Q: What are the target and the starting design?

A: The target is a STAS domain-containing protein from Alphaproteobacteria, possibly just one domain of it: MSVHIADDVIRLEGACPVEEAETLLIALQQVPGRSVDISALASAHLAVIQVLFATRPNLVGSCANGFLETFVLPELRKGTG

The binder is an antibody Fv, with heavy (HC) and light (LC) chains each numbered sequentially: VH: QVQLQQSGADLVRPGASVKLSCTASGFTISNDFIHWVKQRPEQGLEWIGRIYPGNGNTKYAPKFQDKATLTADTSSNTAYLQLSSLTSEDTAVYYCGRGSFIDSWGQGTTLTVSS VL: DIVMTQSQKLMSTSVGDRVSITCKASQIVRTYVAWYQQKPGQSPKPLIYLASTRHTGVPDRFTGSGSGTDFTLTINNVQSDDLADYFCLQIYQRPYTFGAGTKLELK

Backbone model:
């Protein structure tokens, strides 16, 4: 599993494939206050990225994937409060 | 700036109930967790529970399950901690805090339970 | 419940020293540990979250490290303003639990 739900934090780990997108969405819809820890994230399918844009959770940690950190994640961090 | 303003000190009798308040400014409480923490000199910091005011999702430490009730009023941007059947063990400072890692704290409310 | 143990209750130091405050979890908590500073009569001030990430405005002489069960808050070049109680918190598994604290004082 690449989406791990601790009690009040969701961890994205490794490569997050399309089949994890629904799991992530449900967890964020149930408790939208959960932070999403991206510190172990290596890559993510577009569907997972789309869930993050739709829900805009508080992201914690920094991702080692340079493309995500440069071109995708800054846009998700806009407007988080 | 993000601030959590708590209600003032309270002195109550054993057996009563009390409702402590925590009003947020600089953010909307419906978008984040609000935690409550008890502090006594000899017992340190104890997590009571947290609420997500946006949908009312609430979790308690087992020790506080029958003592504390967490509520919120999103229209007033205020979270509440109700403590029931007060005893001397409830004498403490109570803090509210914001976020998964509790990254903003209120100033604390001193509750004294005295016969 | 996960117990967070701070084995040193009191540490004596001098201005300019390097101090390491430890916190050990009774179970694996990954990196879901925060550190707080508390001075008498004040609420806890957040220092570190996610084991090693400094909160905004926290001086870089405060560093957090560790994962799993063993965590350390290191204060380099201790200042008199750093004399306080320091607590760890785990938020991996409810109920969330604090360490008992480490008081830092001057020799």
């Amino acid at each position: 599993m690449s989406v791990h739900i601790a009690d009040d934090v969701i961890r994205l780990e490794g490569a997050c494939p399309v089949e994890e997108a629904e799991t992530l969405l449900i967890a964020l819809q149930q408790v939208p206050g959960r932070s999403v820890d991206i510190s172990a994230l290596a890559s993510a399918h577009l569907a997972v990225i789309q869930v993050l844009f739709a829900t805009r959770p508080n992201l914690v940690g920094s991702c080692a994937n340079g493309f995500l950190e440069t071109f995708v994640l800054p846009e998700l961090r806009k407007g988080t409060g | 700036q993000v601030q959590l303003q708590q209600s003032g000190a309270d002195l109550v009798r054993p057996g009563a109930s009390v409702k402590l308040s925590c009003t947020a400014s600089g953010f909307t409480i419906s978008n984040d967790f609000i935690h409550w923490v008890k502090q006594r000199p000899e017992q340190g910091l104890e997590w009571i529970g947290r609420i997500y005011p946006g949908n009312g999702n609430t979790k308690y430490a087992p020790k506080f399950q029958d003592k504390a009730t967490l509520t919120a009023d999103t229209s007033s941007n205020t979270a509440y901690l109700q403590l029931s059947s007060l005893t001397s063990e409830d004498t403490a400072v109570y803090y509210c805090g914001r976020g998964s890692f509790i990254d903003s704290w209120g100033q604390g409310t001193t509750l004294t339970v005295s016969s | 419940d996960i117990v967070m143990t701070q084995s040193q209750k009191l540490m004596s130091t001098s201005v300019g020293d390097r101090v390491s405050i430890t916190c050990k979890a009774s179970q694996i908590v990954r990196t879901y540990v925060a550190w707080y500073q508390q001075k008498p009569g004040q609420s806890p001030k957040p220092l570190i979250y996610l084991a090693s990430t400094r909160h905004t405005g926290v001086p870089d002489r405060f560093t957090g490290s560790g994962s799993g069960t063993d965590f350390t808050l290191t204060i380099n070049n201790v200042q008199s303003d750093d004399l306080a109680d320091y607590f760890c918190l785990q938020i991996y598994q409810r109920p969330y639990t604090f360490g008992a604290g480490t008081k830092l004082e001057l020799k």

All structures and binding effects here come from evaluating computer-modelled interfaces, not from measurement.

Q: How does it sit?

A: Target loop residue D8 forms a salt bridge with HC R50 and a hydrogen bond with LC Y96, while LC R94 pairs with both D7 and D8. HC F33 and HC Y52 cover the target's V31 to R34 loop. LC Y32 lies against target strand residues V9 and D37, and LC Y49 and LC L50 meet target V60.

Q: What does HC R50V + LC Q93H do?

A: Predicted binding is much weaker, and the mutant has no reliable placement. Valine cannot replace the salt bridge from HC R50, in CDR-H2, to target D8. LC Q93 only grazes target D7, so the lost charge pair is the likelier cause.

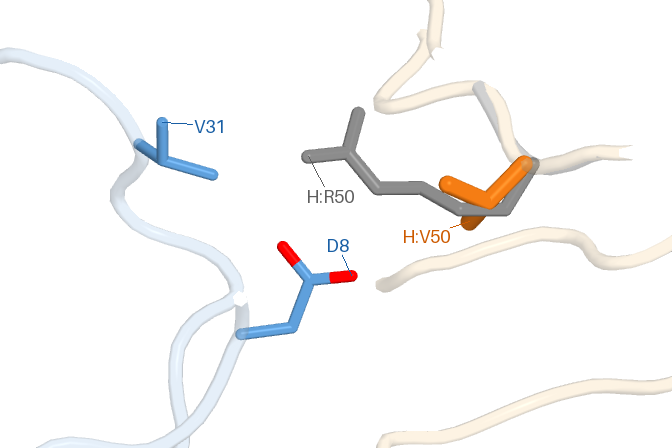
HC R50V on the earlier pose near target D8 and V31, with the old side chain gray, the new orange and target residues blue. Here and below, any dashes link polar atoms that lie close in one sampled model; only those that persist from model to model count as bonds in the text.

Q: And HC Y52Q + LC Y92L?

A: Computed binding goes down, and the antibody docks differently. The HC Y52 ring rests on target P32 and G33, whereas glutamine hydrogen bonds to target S35. In CDR-L3, LC L92 keeps the tyrosine's contact with target A6 and adds a backbone hydrogen bond to D7. Those bonds may not repay losing a flat ring against the loop.

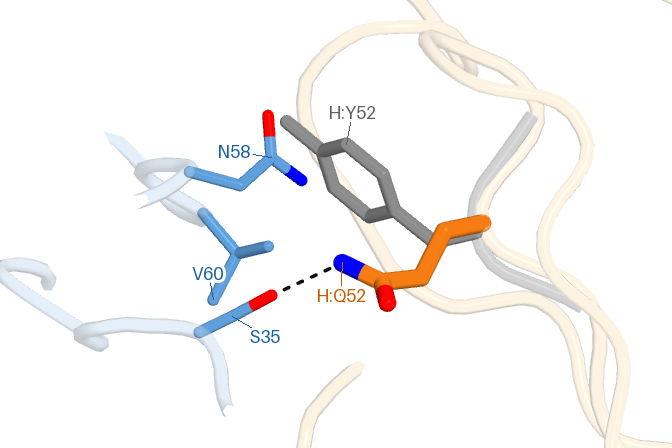
HC Y52Q, with the old binder laid onto the new pose, near target S35, N58 and V60.

Q: What about HC F33Y + HC R98N?

A: Predicted affinity decreases. In CDR-H1, tyrosine keeps the phenylalanine's contacts with target D8, V31, G33 and R34 and adds a hydrogen bond to D8. LC R30 also gains a salt bridge to target E13. But HC R98 in CDR-H3 bonds to the target's G81 backbone, and the shorter asparagine holds nothing steadily. Either that loss or the cost of burying a hydroxyl could be responsible.

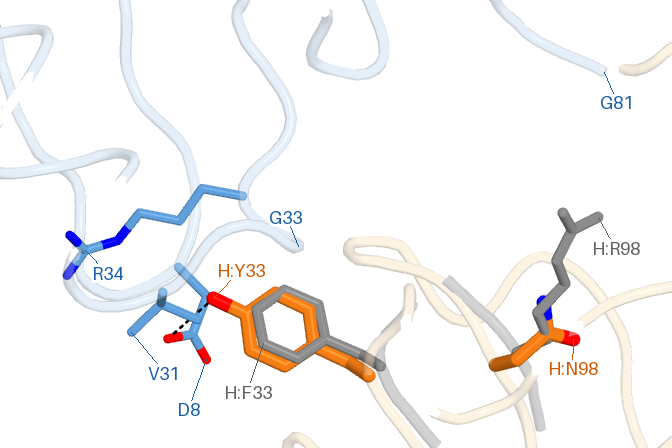
HC F33Y + HC R98N with target D8, V31, G33, R34 and G81.

Q: How does LC Y32Q + LC Y96D fare?

A: It is predicted to be roughly harmless, though in a different pose. Glutamine trades the tyrosine's hold on target V9 and D37 for hydrogen bonds to R11 and E13. LC D96 loses the contact with target D8, which it would tend to repel. The new bonds may offset the losses, but the starting design remains the working design.

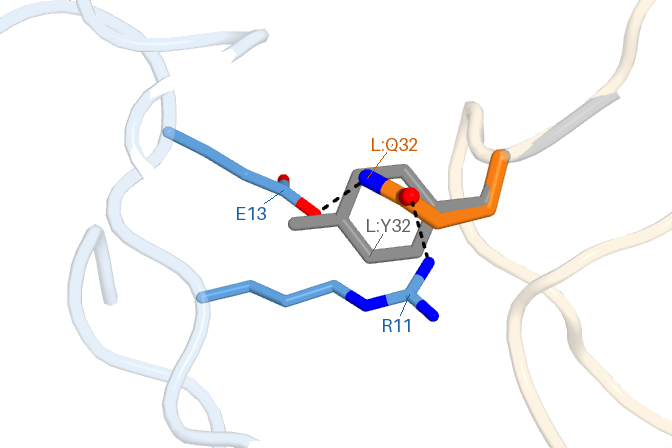
LC Y32Q, with the old binder laid onto the new pose, near target R11 and E13.

Q: What happens with HC F33D + LC Q93N?

A: Computed binding goes down sharply, and no pose is trustworthy. Aspartate replaces the ring lying against target D8, V31, G33 and R34, probably losing packing and setting like charges together at D8. LC Q93 has only its faint touch on target D7 to lose.

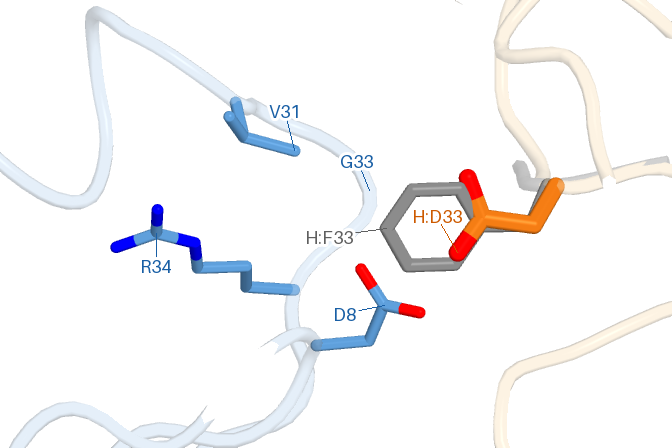
HC F33D with target D8, V31, G33 and R34.

Q: And HC F33V + LC Y32R?

A: The pair is predicted to be very harmful, leaving the docking uncertain. Valine is hydrophobic but probably too short to span the target loop as HC F33 does. Arginine in CDR-L1 could pair with target D37, yet lacks the ring that LC Y32 lays against V9.

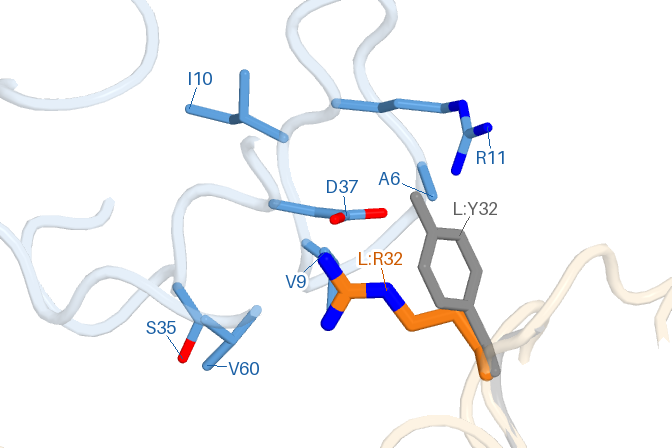
LC Y32R on the earlier pose, near target V9, R11, S35 and D37.

Q: What about HC F33L + HC R50M?

A: Predicted affinity decreases greatly, with no dependable pose. Both original residues contact target D8. Methionine has much of arginine's length but no charge for the salt bridge, and leucine lacks phenylalanine's flat face. Size and hydrophobicity alone seem insufficient here.

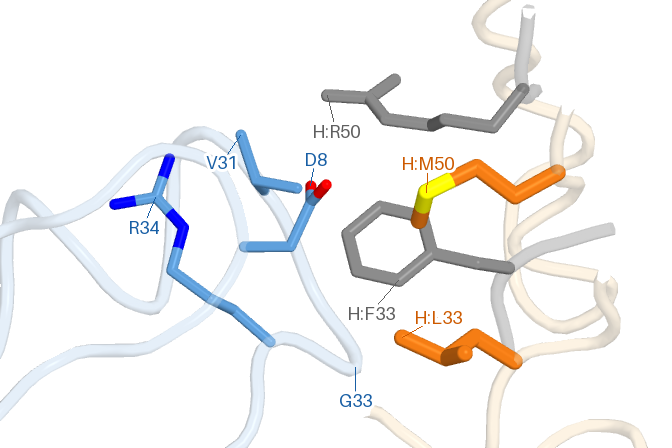
HC F33L + HC R50M with target D8, V31, G33 and R34.

Q: What does HC D32S + HC S100G do?

A: Predicted binding is stronger, and this becomes the working design. HC D32 just brushes target G33, and serine makes no lasting contact. Glycine in CDR-H3 gives up the HC S100 hydrogen bond to target S35, keeping only a light touch. The contacts do not explain the gain, though removing an acid near an acidic target patch or freeing the loop might.

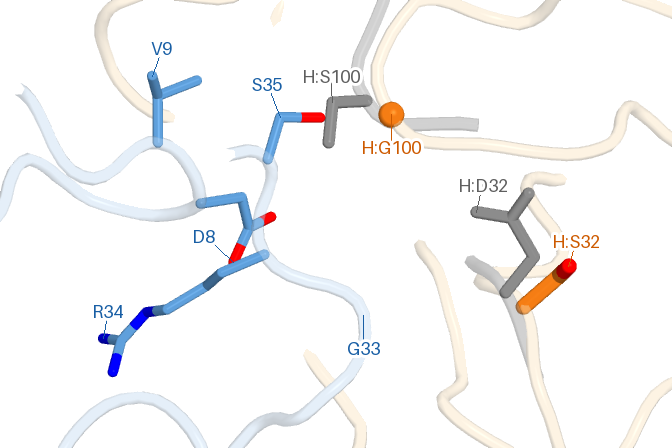
HC S100G + HC D32S with target D8, V9, G33, R34 and S35.

Q: From there, what about LC Y32Q + LC Y49D?

A: Computed binding goes down steeply, and the model settles on no clear pose. The rings against target V9, D37 and V60 give way to smaller polar groups. LC Y32Q was tolerated earlier in different company, so suspicion falls on the framework change LC Y49D, which would put a charge beside hydrophobic V60.

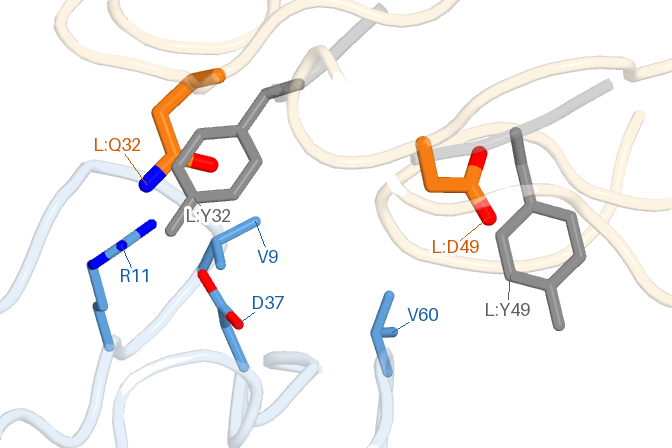
LC Y32Q + LC Y49D with target V9, R11, D37 and V60.

Q: And HC F33N + HC F101Y?

A: This mutant's predicted binding is far weaker, and its placement is unresolved. Small, polar asparagine is unlikely to cover the target loop as HC F33 does. HC F101 only skims target S35, although its added hydroxyl could also matter.

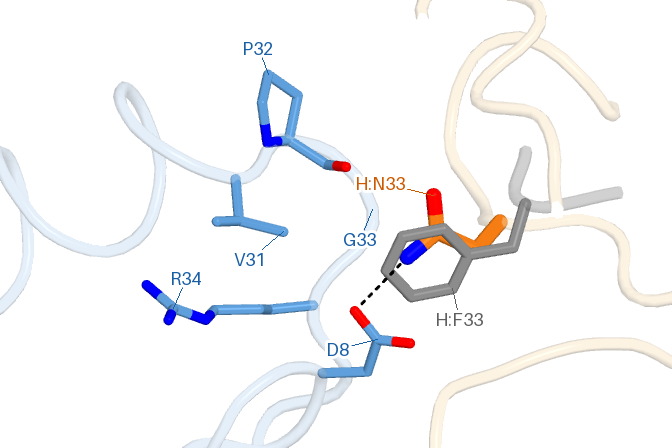
HC F33N with target D8, V31, P32, G33 and R34.

Q: How does LC Y32M + LC L50F fare?

A: It is predicted to be strongly harmful. The pose shifts, and methionine meets target A6 instead of V9 and D37. In CDR-L2, LC F50 leaves the leucine's partner, target V60, for V9, R11 and D37. New hydrogen bonds reach target R11, S35 and S39, while the HC N55 bond to target Q30 disappears. The bulkier ring seems to take the tyrosine's place, and the new contacts apparently do not compensate.

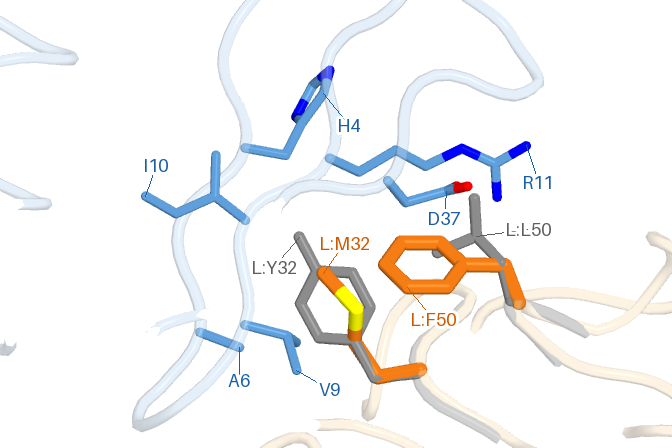
LC L50F + LC Y32M, with the old binder laid onto the new pose, near target A6, V9, R11 and D37.

Q: What about HC N57M + LC R94Y?

A: There is a large decrease in predicted affinity. LC Y94 keeps the backbone bond to target D7 and hydrogen bonds to D8, but loses arginine's salt bridges to both. HC 57 stays marginal near target V31, while HC F33 loses target R34 and HC N55 loses target Q30. A neutral hydrogen bond is probably a poor substitute for charge at this acidic loop.

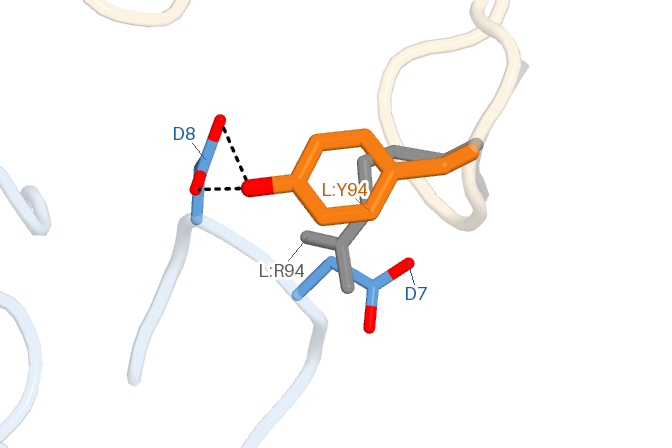
LC R94Y with target D7 and D8.

Q: And HC D103S + LC Y92L?

A: Computed binding goes up, so both changes join the working design. Neither residue at HC 103 has a stable target contact, and leucine only brushes target A6 and D7, where tyrosine rested on A6. The contacts offer no clear reason. Since LC Y92L is tolerated here, HC Y52Q looks the likelier cause of their earlier joint loss.

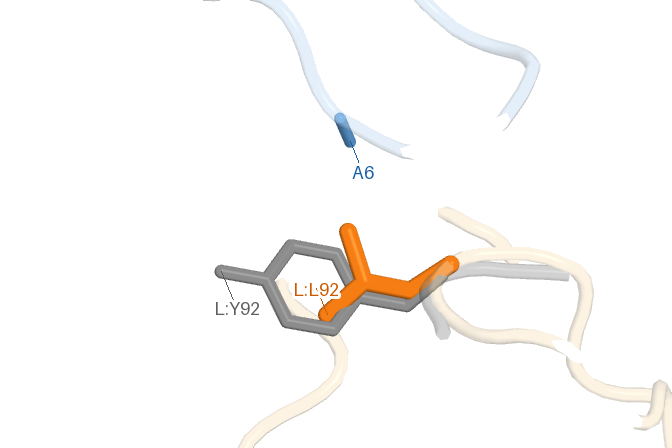
LC Y92L with target A6.

Q: What does HC Y52Q + HC G54S do?

A: Predicted binding is much weaker, with no convincing pose. The ring over target P32 and G33 is removed, and proline and glycine offer glutamine no polar side chain to bond with. HC G54 has no regular target contact, but replacing it could strain CDR-H2.

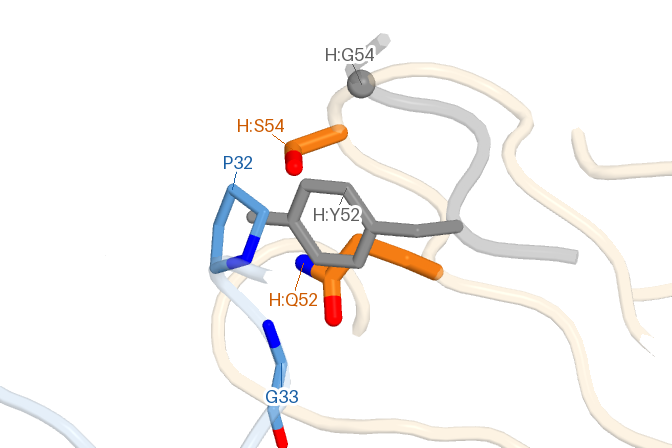
HC Y52Q + HC G54S with target P32 and G33.

Q: And HC Y52Q + LC R94S?

A: Predicted affinity decreases sharply, and the docking is again unreliable. This removes both the ring on target P32 and G33 and the charge that pairs with D7 and D8. Either loss could account for it.

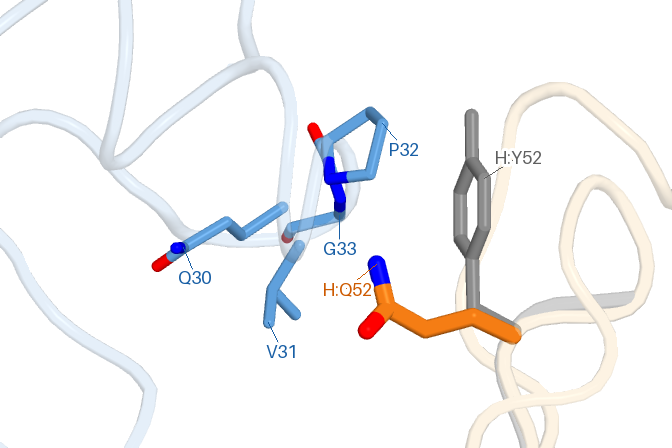
HC Y52Q on the earlier pose, near target Q30, V31, P32 and G33.

Q: What about HC N57E + LC H55Q?

A: The pair is predicted to be helpful and is carried forward. HC N57 grazes target Q30 and V31, glutamate grazes only V31, and LC 55 has no consistent contact either way. HC F33 even loses target R34, and LC R94 its salt bridge to D7, so the contacts leave the gain unexplained.

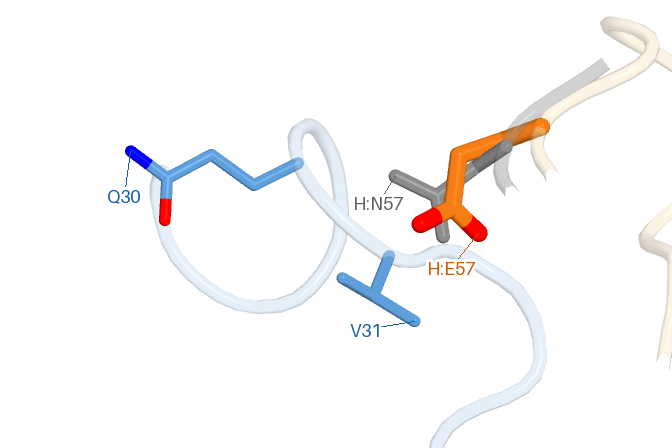
HC N57E with target Q30 and V31.

Q: How does HC F33L + LC R30E fare?

A: Computed binding goes down a long way, and the pose shifts. Leucine keeps target D8 and G33 but loses V31. Glutamate removes the like-charge pairing of LC R30 with target R11, yet also loses the packing there and forms no salt bridge. LC T31, Y49 and L50 gain contacts with target R11, V60 and D37, respectively, apparently too little to compensate.

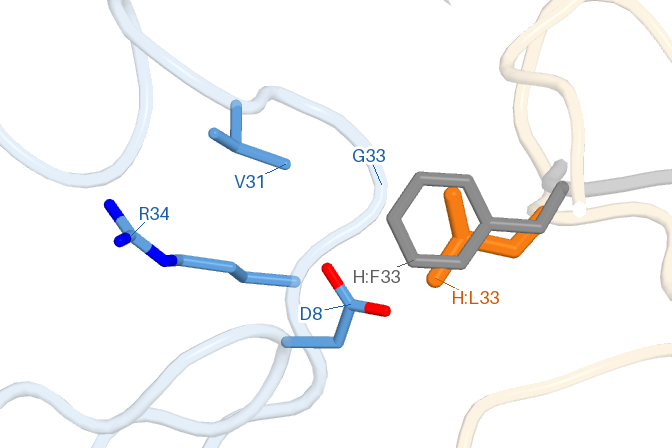
HC F33L with target D8, V31, G33 and R34.

Q: Which design is best overall?

A: The one carrying HC D32S + N57E + S100G + D103S and LC H55Q + Y92L. Its predicted binding is far stronger than the start's, and its modelled interface is confident: VH: QVQLQQSGADLVRPGASVKLSCTASGFTISNSFIHWVKQRPEQGLEWIGRIYPGNGETKYAPKFQDKATLTADTSSNTAYLQLSSLTSEDTAVYYCGRGGFISSWGQGTTLTVSS VL: DIVMTQSQKLMSTSVGDRVSITCKASQIVRTYVAWYQQKPGQSPKPLIYLASTRQTGVPDRFTGSGSGTDFTLTINNVQSDDLADYFCLQILQRPYTFGAGTKLELK

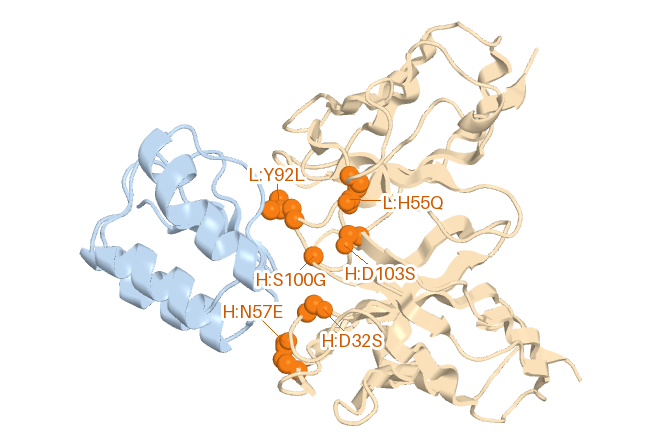
The final complex, with the target pale blue, the binder pale orange and changed side chains as orange spheres.

Q: What does this target want from a binder?

A: The predictions favor positive charge at HC R50 and LC R94 facing target D8, and flat rings at HC F33 and HC Y52 over the V31 to G33 loop. In the final pose, LC Y32 and LC Y96 combine packing with hydrogen bonds to target D37 and D8, though a different pose does without both. Hydrophobic LC L50 and HC F101 cover target V60.

The predicted gains come from small or polar replacements and a leucine at the interface's edges. The changes to avoid are neutralizing those two arginines, shrinking the HC rings, and probably putting an acid beside target V60. Because changes always come in pairs, each position's role is an inference, and extra contacts alone do not mean stronger predicted binding.